# Designing a minibinder against a strand of a minor pilus protein

An exposed β-strand poses two chemical problems: its backbone needs hydrogen-bond partners, and its side chains, pointing alternately to either side, need compatible surfaces to rest against. Here the strand belongs to a minor pili exported protein from Yersiniaceae, and an 81-residue minibinder pairs its own first strand with it. All structures and binding outcomes below are computer predictions, not measurements.

Target sequence: MKQLIHGMWLCMLFWSAHGQAVTLPITIKAIILEPVCTVTGNNGESAVEVPFGELSLERVGTVDAEQSVNLKISCDNSAPTGKILKMYISPTSYGVMSAMGANVLSTSLNGLGIALTSGKAGTTPVNLNQWVPVESIVDGQLQLKARLVTPSVGQLQAGAFQATASLMINYQ

Starting binder: SQILEVEVEGEFDTSELRLELYDEDDNKLKEKTQKIAKENIGQFITMPFFFDVDLDDGEYYLKLYDKDDELLKKSYFEVNN

Folding the sequences together gives this model.
């Protein structure tokens, strides 16, 4: 009885050594796109600035900390059958503030993010790093809303901030 | 014109990623560096890279580097226009 117990314990320890320190795989996917749409600012500029001005910290998360982003969309052709106009917004400086939502850009100021929305009411989240539908265009113009957000106004420090993102539009 | 969309997924212990595009003759065609925010370092992320390209049919490859120029991944793809 004692020898059988010791033998079983050694075998179970050996099998327990099959635990793995697994690193998640890195995947790279590449796709060739032939876009028929371009995006510019209202004056044809390829870079659009969205200044928020000076704001007191308690205004973060309110409509007073929201700016409109107005863009021109120019497409060479009408939508192919079965495809709709979509946009892809990619952070280029500080990434996604995922704790606040999939539509929230991180900024250079810790704890401060920029929530992106679109649509007729300006309330449809524009999730980052994915193709999302463009729900409304008026006279070739797309309006986004950018609102400053924070998980905690009380922990937010005053300071200058910036964020950058790229935007693509195409039929998907 | 063509755009090459490259979607890079993983957990990265670095503050930036550099992606390089090569043809089958080992010529570097394009390169781009993008930062990883401090809060996203060590987290599972998806990072897109977009390149303006005009690629002939054939085989190409991508090299992904961290900020210390360590090769993290090499991946092949094919263009069939």
């Amino acid at each position: 009885m004692k020898q059988l117990i010791h033998g079983m314990w050694l075998c179970m320890l050996f099998w327990s050594a099959h635990g793995q320190a697994v690193t998640l795989p890195i995947t790279i996917k590449a796709i060739i796109l032939e876009p028929v749409c371009t995006v510019t600012g209202n004056n044809g500029e390829s870079a659009v600035e969205v200044p928020f001005g000076e704001l007191s910290l308690e205004r973060v998360g309110t409509v007073d900390a929201e700016q409109s982003v107005n863009l021109k969309i120019s497409c060479d052709n009408s939508a192919p059958t079965g495809k709709i106009l979509k946009m892809y917004i990619s952070p280029t400086s500080y990434g996604v503030m995922s704790a606040m939502g999939a539509n929230v850009l991180s900024t250079s100021l810790n704890g401060l993010g920029i929530a992106l929305t679109s649509g007729k009411a300006g309330t449809t989240p524009v999730n980052l790093n994915q193709w999302v539908p463009v729900e409304s265009i008026v006279d070739g113009q797309l309006q986004l809303k950018a609102r400053l957000v924070t998980p905690s106004v009380g922990q937010l420090q005053a300071g200058a901030f910036q964020a950058t993102a790229s935007l693509m539009i195409n039929y998907q | 014109s063509q755009i090459l969309e490259v979607e890079v997924e993983g957990e990265f212990d670095t503050s930036e990623l550099r992606l390089e595009l090569y043809d089958e003759d080992d010529n570097k065609l394009k390169e781009k560096t993008q930062k990883i925010a401090k809060e996203n370092i060590g987290q599972f992320i998806t990072m897109p890279f977009f390149f303006d390209v005009d690629l002939d049919d054939g085989e190409y490859y991508l090299k992904l580097y961290d900020k210390d120029d360590e090769l993290l991944k090499k991946s092949y793809f094919e263009v069939n226009n």

Substitutions are always in the binder. Each design is made from and compared with the parent, meaning the best design so far.

## The paired strand and its neighbours

The first design combines Val8 to His, Glu9 to Gly, Val53 to Leu and Leu62 to Val. Glu9 pairs backbones with target Thr27 and forms a further hydrogen bond to it. The others only graze the target: Val8 at Thr27 and Ile28, Val53 at Ile32, and Leu62 at Ile28 and Ala30. The design ranks worse and has no reliable pose. Glycine's flexibility may loosen the paired strand, though any of the four could contribute.

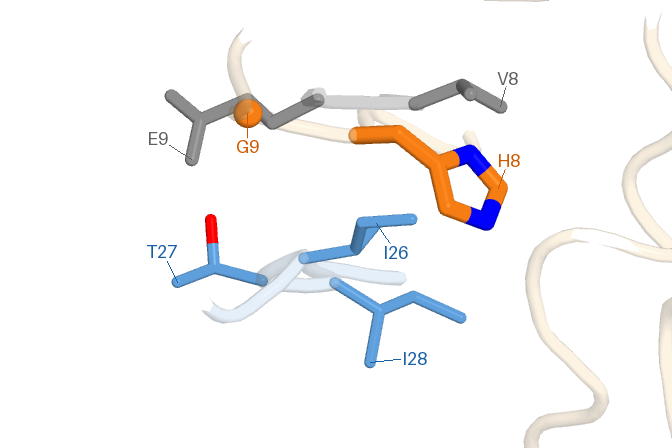
Glu9 to Gly and Val8 to His near target Ile26, Thr27 and Ile28, with old side chains gray, new ones orange and target residues blue. Throughout, dashed lines are the polar contacts of just the one model drawn; the description keeps to bonds found in a majority of the models.

Next come Leu4 to Val, Glu7 to Tyr, Glu9 to Lys and Gly10 to Leu. Leu4 rests on target Ile32, Glu7 and Glu9 pair with target Lys29 and Thr27, and Gly10 brushes target Pro25. The predicted effect is negative, and the binder's placement is uncertain. Possibly the shorter valine covers target Ile32 less well.

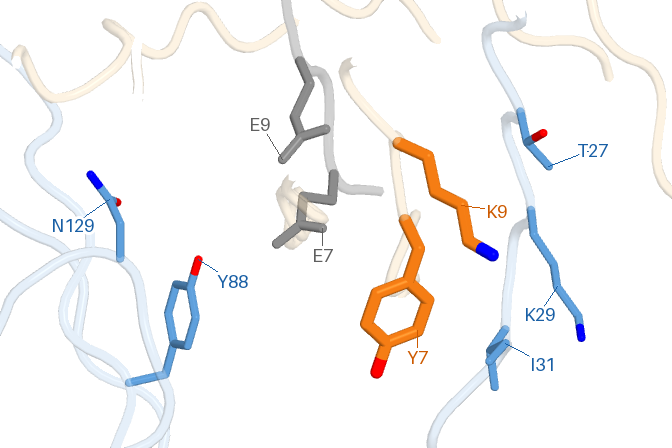
Glu7 to Tyr and Glu9 to Lys, with target Thr27, Lys29, Ile31 and Tyr88.

Another design makes Glu7 to Ile, Glu9 to Tyr, Lys35 to Thr and Pro48 to Asn. The glutamates pair as just described, Lys35 has no lasting target contact, and Pro48 lies against target Tyr88 and Asn129. This ranks better and becomes the parent.

Ile7 and Tyr9 keep the backbone pairing, and Tyr9 also leans on target Thr27. Asn48 retains target Tyr88, while Thr35 still lacks a steady partner. Elsewhere, Ile3 reaches target Leu33, Phe50 reaches target Trp131, and Val79 leaves target Ile32. Isoleucine and tyrosine both favor β-structure, which may steady the strand, but no substitution is isolated.

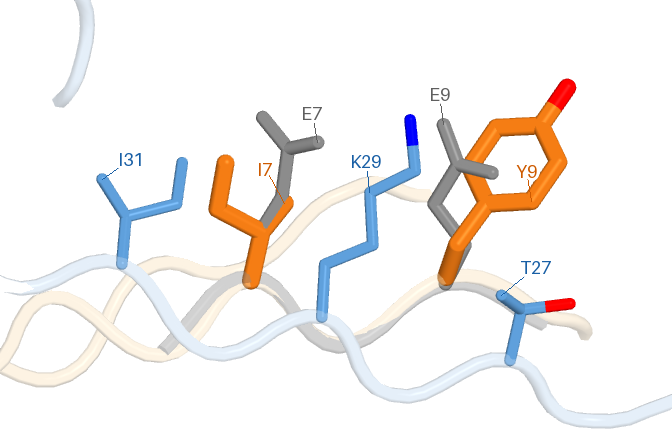
Glu9 to Tyr and Glu7 to Ile beside target Thr27, Lys29 and Ile31, with the old binder overlaid on the new pose.

Gln2 to Met is paired with Leu64 to Glu, replacing residues that contact target Ile32 and Ile28, respectively. The pair ranks far worse, with no dependable model of the complex. A likely cause is the cost of burying a carboxylate against isoleucine, although Met2 may share the blame.

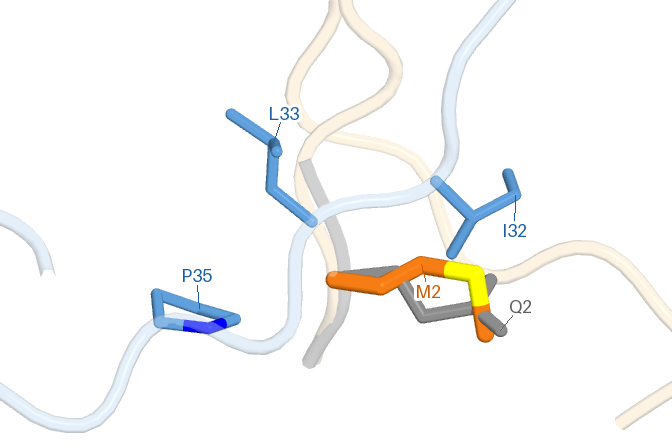
Gln2 to Met near target Ile32, Leu33 and Pro35, with the variant overlaid on the parent's pose.

The next substitutions are Val8 to Phe, Gly10 to Val, Phe12 to Leu and Phe50 to Met. Val8 and Gly10 touch the target only lightly, whereas Phe12 covers target Ile26 and Phe50 sits among target Tyr88, Trp131 and Met168. The predicted effect is strongly negative, and no clear pose emerges. Removing two aromatic rings may leave gaps, or the added bulk may crowd the strand.

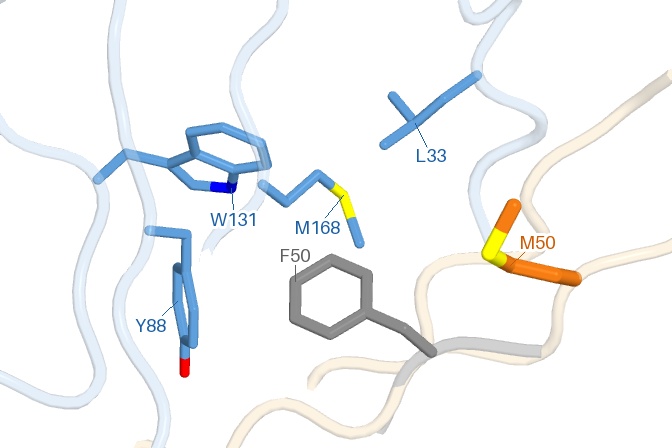
Phe50 to Met among target Leu33, Tyr88, Trp131 and Met168, with the variant overlaid on the parent's pose.

Leu4 to Phe with Phe12 to Met changes the side chains lying on target Ile32 and Ile26. This design ranks far worse and cannot be placed reliably. Both replacements are hydrophobic, suggesting that shape matters at one or both positions.

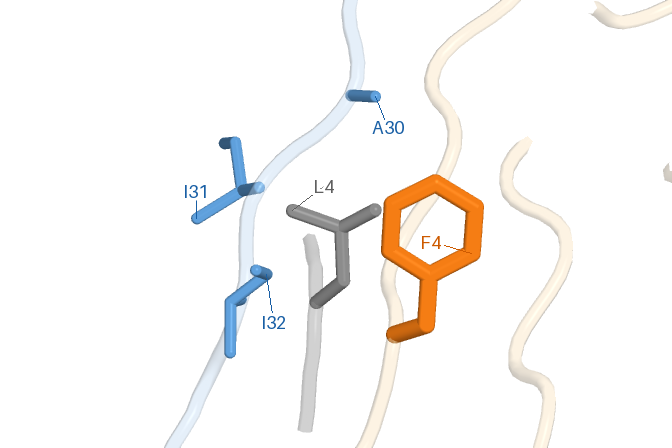
Leu4 to Phe beside target Ala30, Ile31 and Ile32.

## Around target Ile31, Ile32 and Tyr88

Glu5 to Gln is made alone. In the parent, Glu5 pairs backbones with target Ile31, rests on target Leu33 and hydrogen-bonds to target Trp131. The design ranks far better, and Gln5 is carried forward.

Gln5 keeps the pairing and the Leu33 contact, adds packing against target Ile31, and hydrogen-bonds to target Tyr88 instead of Trp131. Gln2 now touches target Glu34, Asn48 touches target Ser90, and Glu39 bonds to target Ser106, while Ile3 and Phe50 give up their recently gained packing. Glutamine is about the size of glutamate but is neutral and can donate hydrogen bonds. It is probably easier to bury beside these hydrophobic residues while still satisfying the tyrosine.

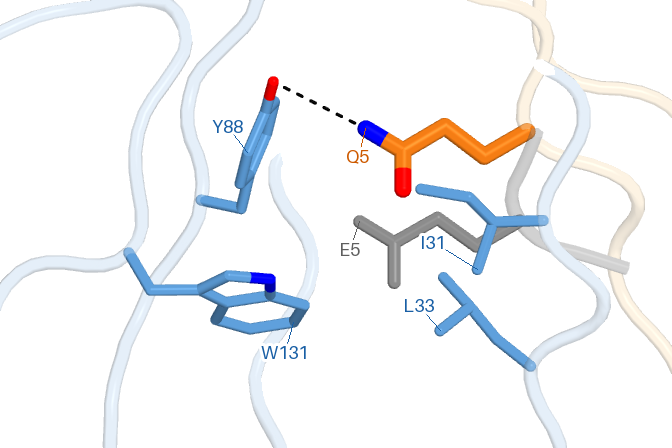
Glu5 to Gln with target Ile31, Leu33, Tyr88 and Trp131.

Gln5 to Met then comes with Val8 to Thr, Asn48 to Ile and Lys73 to Tyr. Gln5 and Asn48 both hydrogen-bond to target Tyr88, and Asn48 also bonds to target Asn129. Lys73 lies across target Ile26 and Ile28, which Val8 merely skims. The result ranks far worse, without a trustworthy pose. Replacing both amides may strip the tyrosine hydroxyl of its polar partners, though the other changes could matter too.

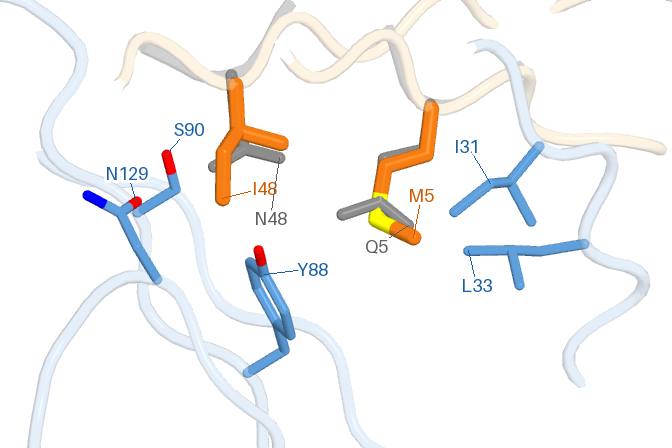
Gln5 to Met and Asn48 to Ile near target Ile31, Tyr88, Ser90 and Asn129, with the variant overlaid on the parent's pose.

A further design carries Ser1 to Leu, Gln5 to Trp, Glu39 to Met and Lys73 to Ile. Ser1 brushes target Leu33 through Pro35, Gln5 and Glu39 bond to target Tyr88 and Ser106, and Lys73 covers target Ile26 and Ile28. The predicted effect is negative.

Trp5 keeps the backbone pairing but packs against target Tyr88 without the hydrogen bond, and Met39 contacts target Met97 in place of Ser106. Ile73 keeps both isoleucines, and Leu1 only grazes target Glu34. Val8 gains packing while Gln2 and Tyr9 lose some. The new hydrophobic contacts may not repay the lost hydrogen bonds.

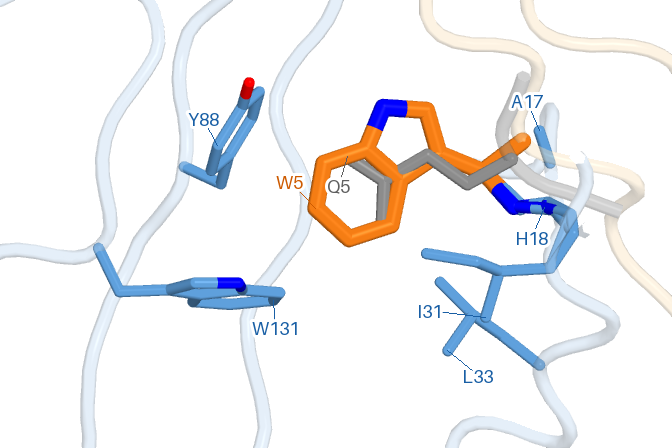
Gln5 to Trp with target Ile31, Leu33, Tyr88 and Trp131.

Now consider Ile7 to Leu, Ala37 to Leu, Ser75 to Asn and Phe77 to Ser. Ile7 pairs with target Lys29, and the others contact target Tyr94, Ile28 and Ala30, respectively. Together the substitutions rank far worse, leaving the binding mode unresolved. One plausible reason is that serine cannot fill the space a phenyl ring occupies over the small alanine.

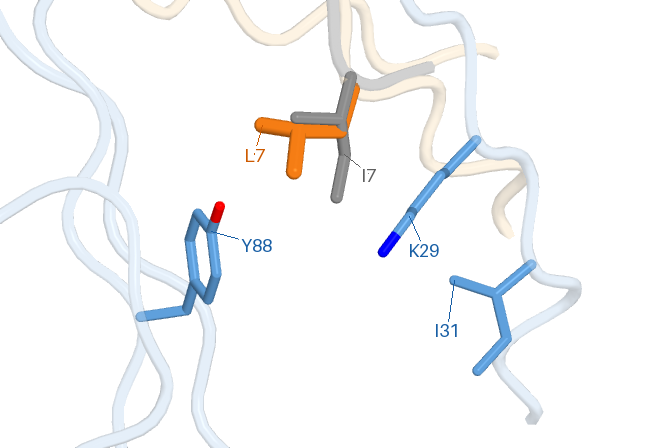
Ile7 to Leu near target Lys29, Ile31 and Tyr88.

Leu4 to Trp, on its own, enlarges a side chain resting on target Ile32. The predicted effect is large and negative. There is no reliable pose to inspect, but the indole is probably too bulky. Since designs containing Val4 or Phe4 also lose, this spot may need leucine's particular shape.

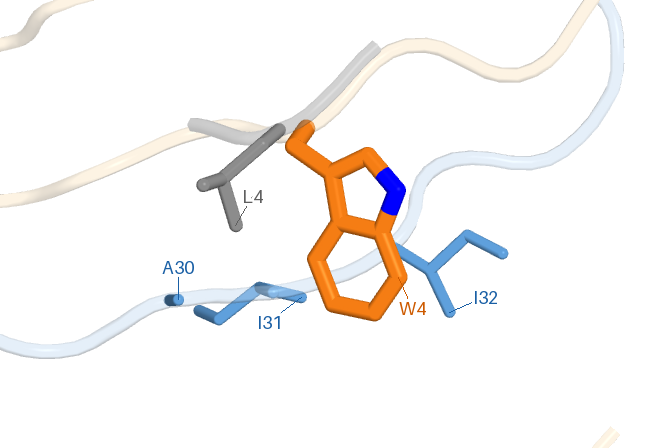
Leu4 to Trp beside target Ala30, Ile31 and Ile32.

## The target loop around Thr92 and Tyr94

Ala37 to Gly and Phe44 to Glu both fall in binder loop positions. Ala37 sits against target Tyr94, while Phe44 has no persistent target contact. The design ranks better and becomes the parent.

Gly37 only brushes the tyrosine, and Glu44 has no steady partner either. Leu4 gains target Ala30, while Tyr9 loses its packing on target Thr27. These contacts do not clearly explain the gain. Glycine may relax the loop, or glutamate may suit a solvent-facing position better than phenylalanine.

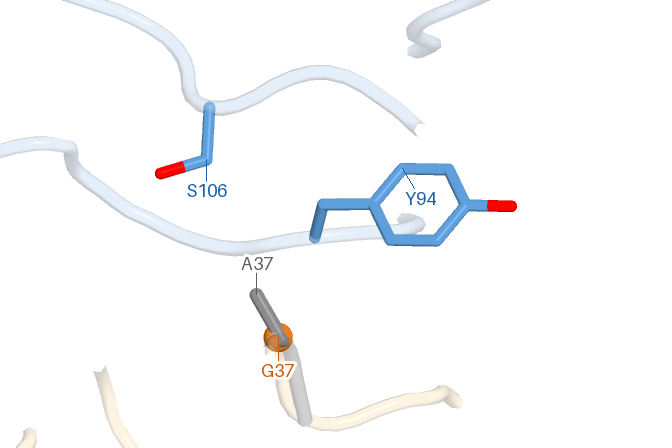
Ala37 to Gly with target Tyr94 and Ser106.

Glu11 to Asn and Gln34 to Met alter residues touching target Leu24 and Thr92, respectively. This combination ranks worse. Both new side chains keep those partners, and Leu4 loses target Ala30, so the contacts at the substituted sites offer little explanation.

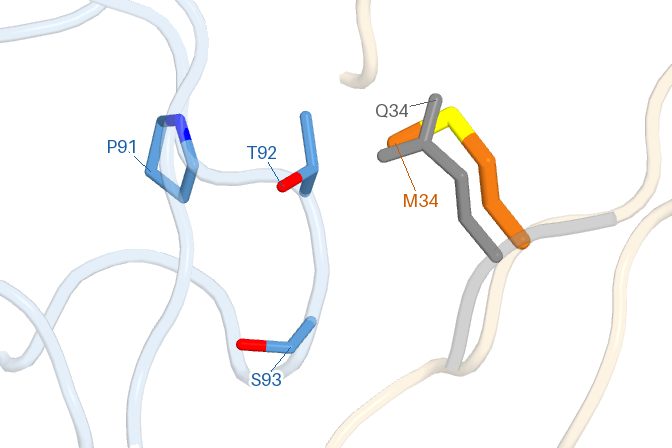
Gln34 to Met beside target Pro91, Thr92 and Ser93.

## The end and flank of the target strand

Ile3 to Tyr replaces a residue that pairs with target Leu33 and lies against target Pro35 and Met168. The predicted effect is about neutral, so the parent keeps Ile3. Tyr3 preserves these contacts, while Gln2 gains a hydrogen bond to target Glu34 and Thr35 meets target Tyr94. This end of the strand seems to have room for either side chain.

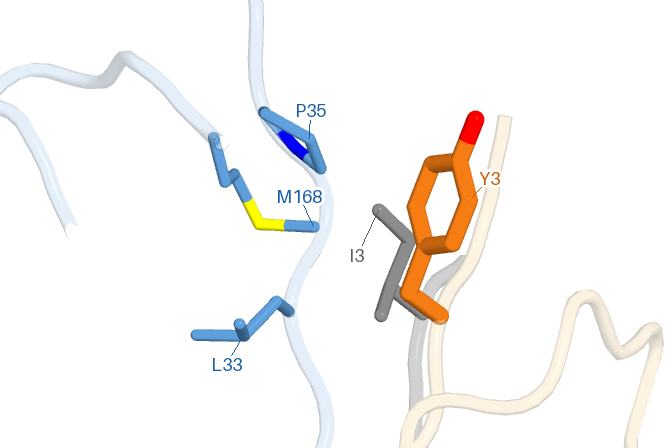
Ile3 to Tyr with target Leu33, Pro35 and Met168.

Leu62 to His is combined with Phe77 to Leu. Leu62 lightly touches target Ile28 and Ala30, and Phe77 covers that alanine. The design ranks far worse and yields no convincing pose. Histidine may be too polar here, or leucine too small to replace the ring, which would also fit the Ser77 design.

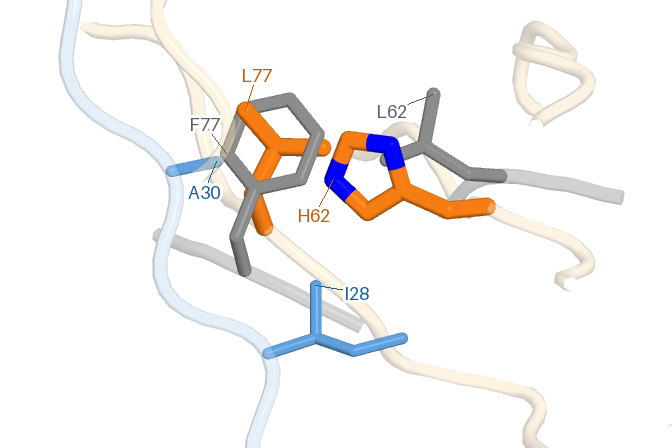
Leu62 to His and Phe77 to Leu near target Ile28 and Ala30.

## The whole interface

The best design carries Glu5 to Gln, Glu7 to Ile, Glu9 to Tyr, Lys35 to Thr, Ala37 to Gly, Phe44 to Glu and Pro48 to Asn. It ranks far better than the start, and its interface is predicted with confidence.

Final binder: SQILQVIVYGEFDTSELRLELYDEDDNKLKEKTQTIGKENIGQEITMNFFFDVDLDDGEYYLKLYDKDDELLKKSYFEVNN

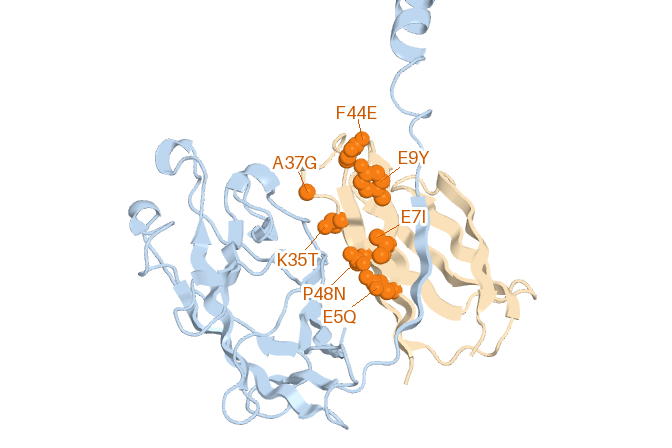
The final complex, with the target pale blue, the binder pale orange and side chains that differ from the start as orange spheres.

The predictions favor a binder strand whose positions 3, 5, 7 and 9 pair with target Leu33, Ile31, Lys29 and Thr27. Position 3 accepts isoleucine or tyrosine, and strand-forming residues appear to suit 7 and 9. The clearest gain comes from a neutral amide at position 5, which joins Asn48 in hydrogen-bonding to target Tyr88. Binder Thr35, Glu39 and Asn40 add hydrogen bonds to the target's Tyr94 loop and Ser106.

Around this pairing, the predictions favor closely fitted hydrophobic side chains: Leu4 on target Ala30 and Ile32, Phe12 on target Ile26, Leu64 on target Ile28, Phe77 on target Ala30, and Phe50 on target Tyr88 and Met168. They argue directly against tryptophan at position 4 and glutamate at 5. Less certainly, because those substitutions come in groups, they also disfavor glycine at 9, an acid at 64, replacing the interface phenylalanines, and trading the amides beside target Tyr88 for hydrophobic side chains.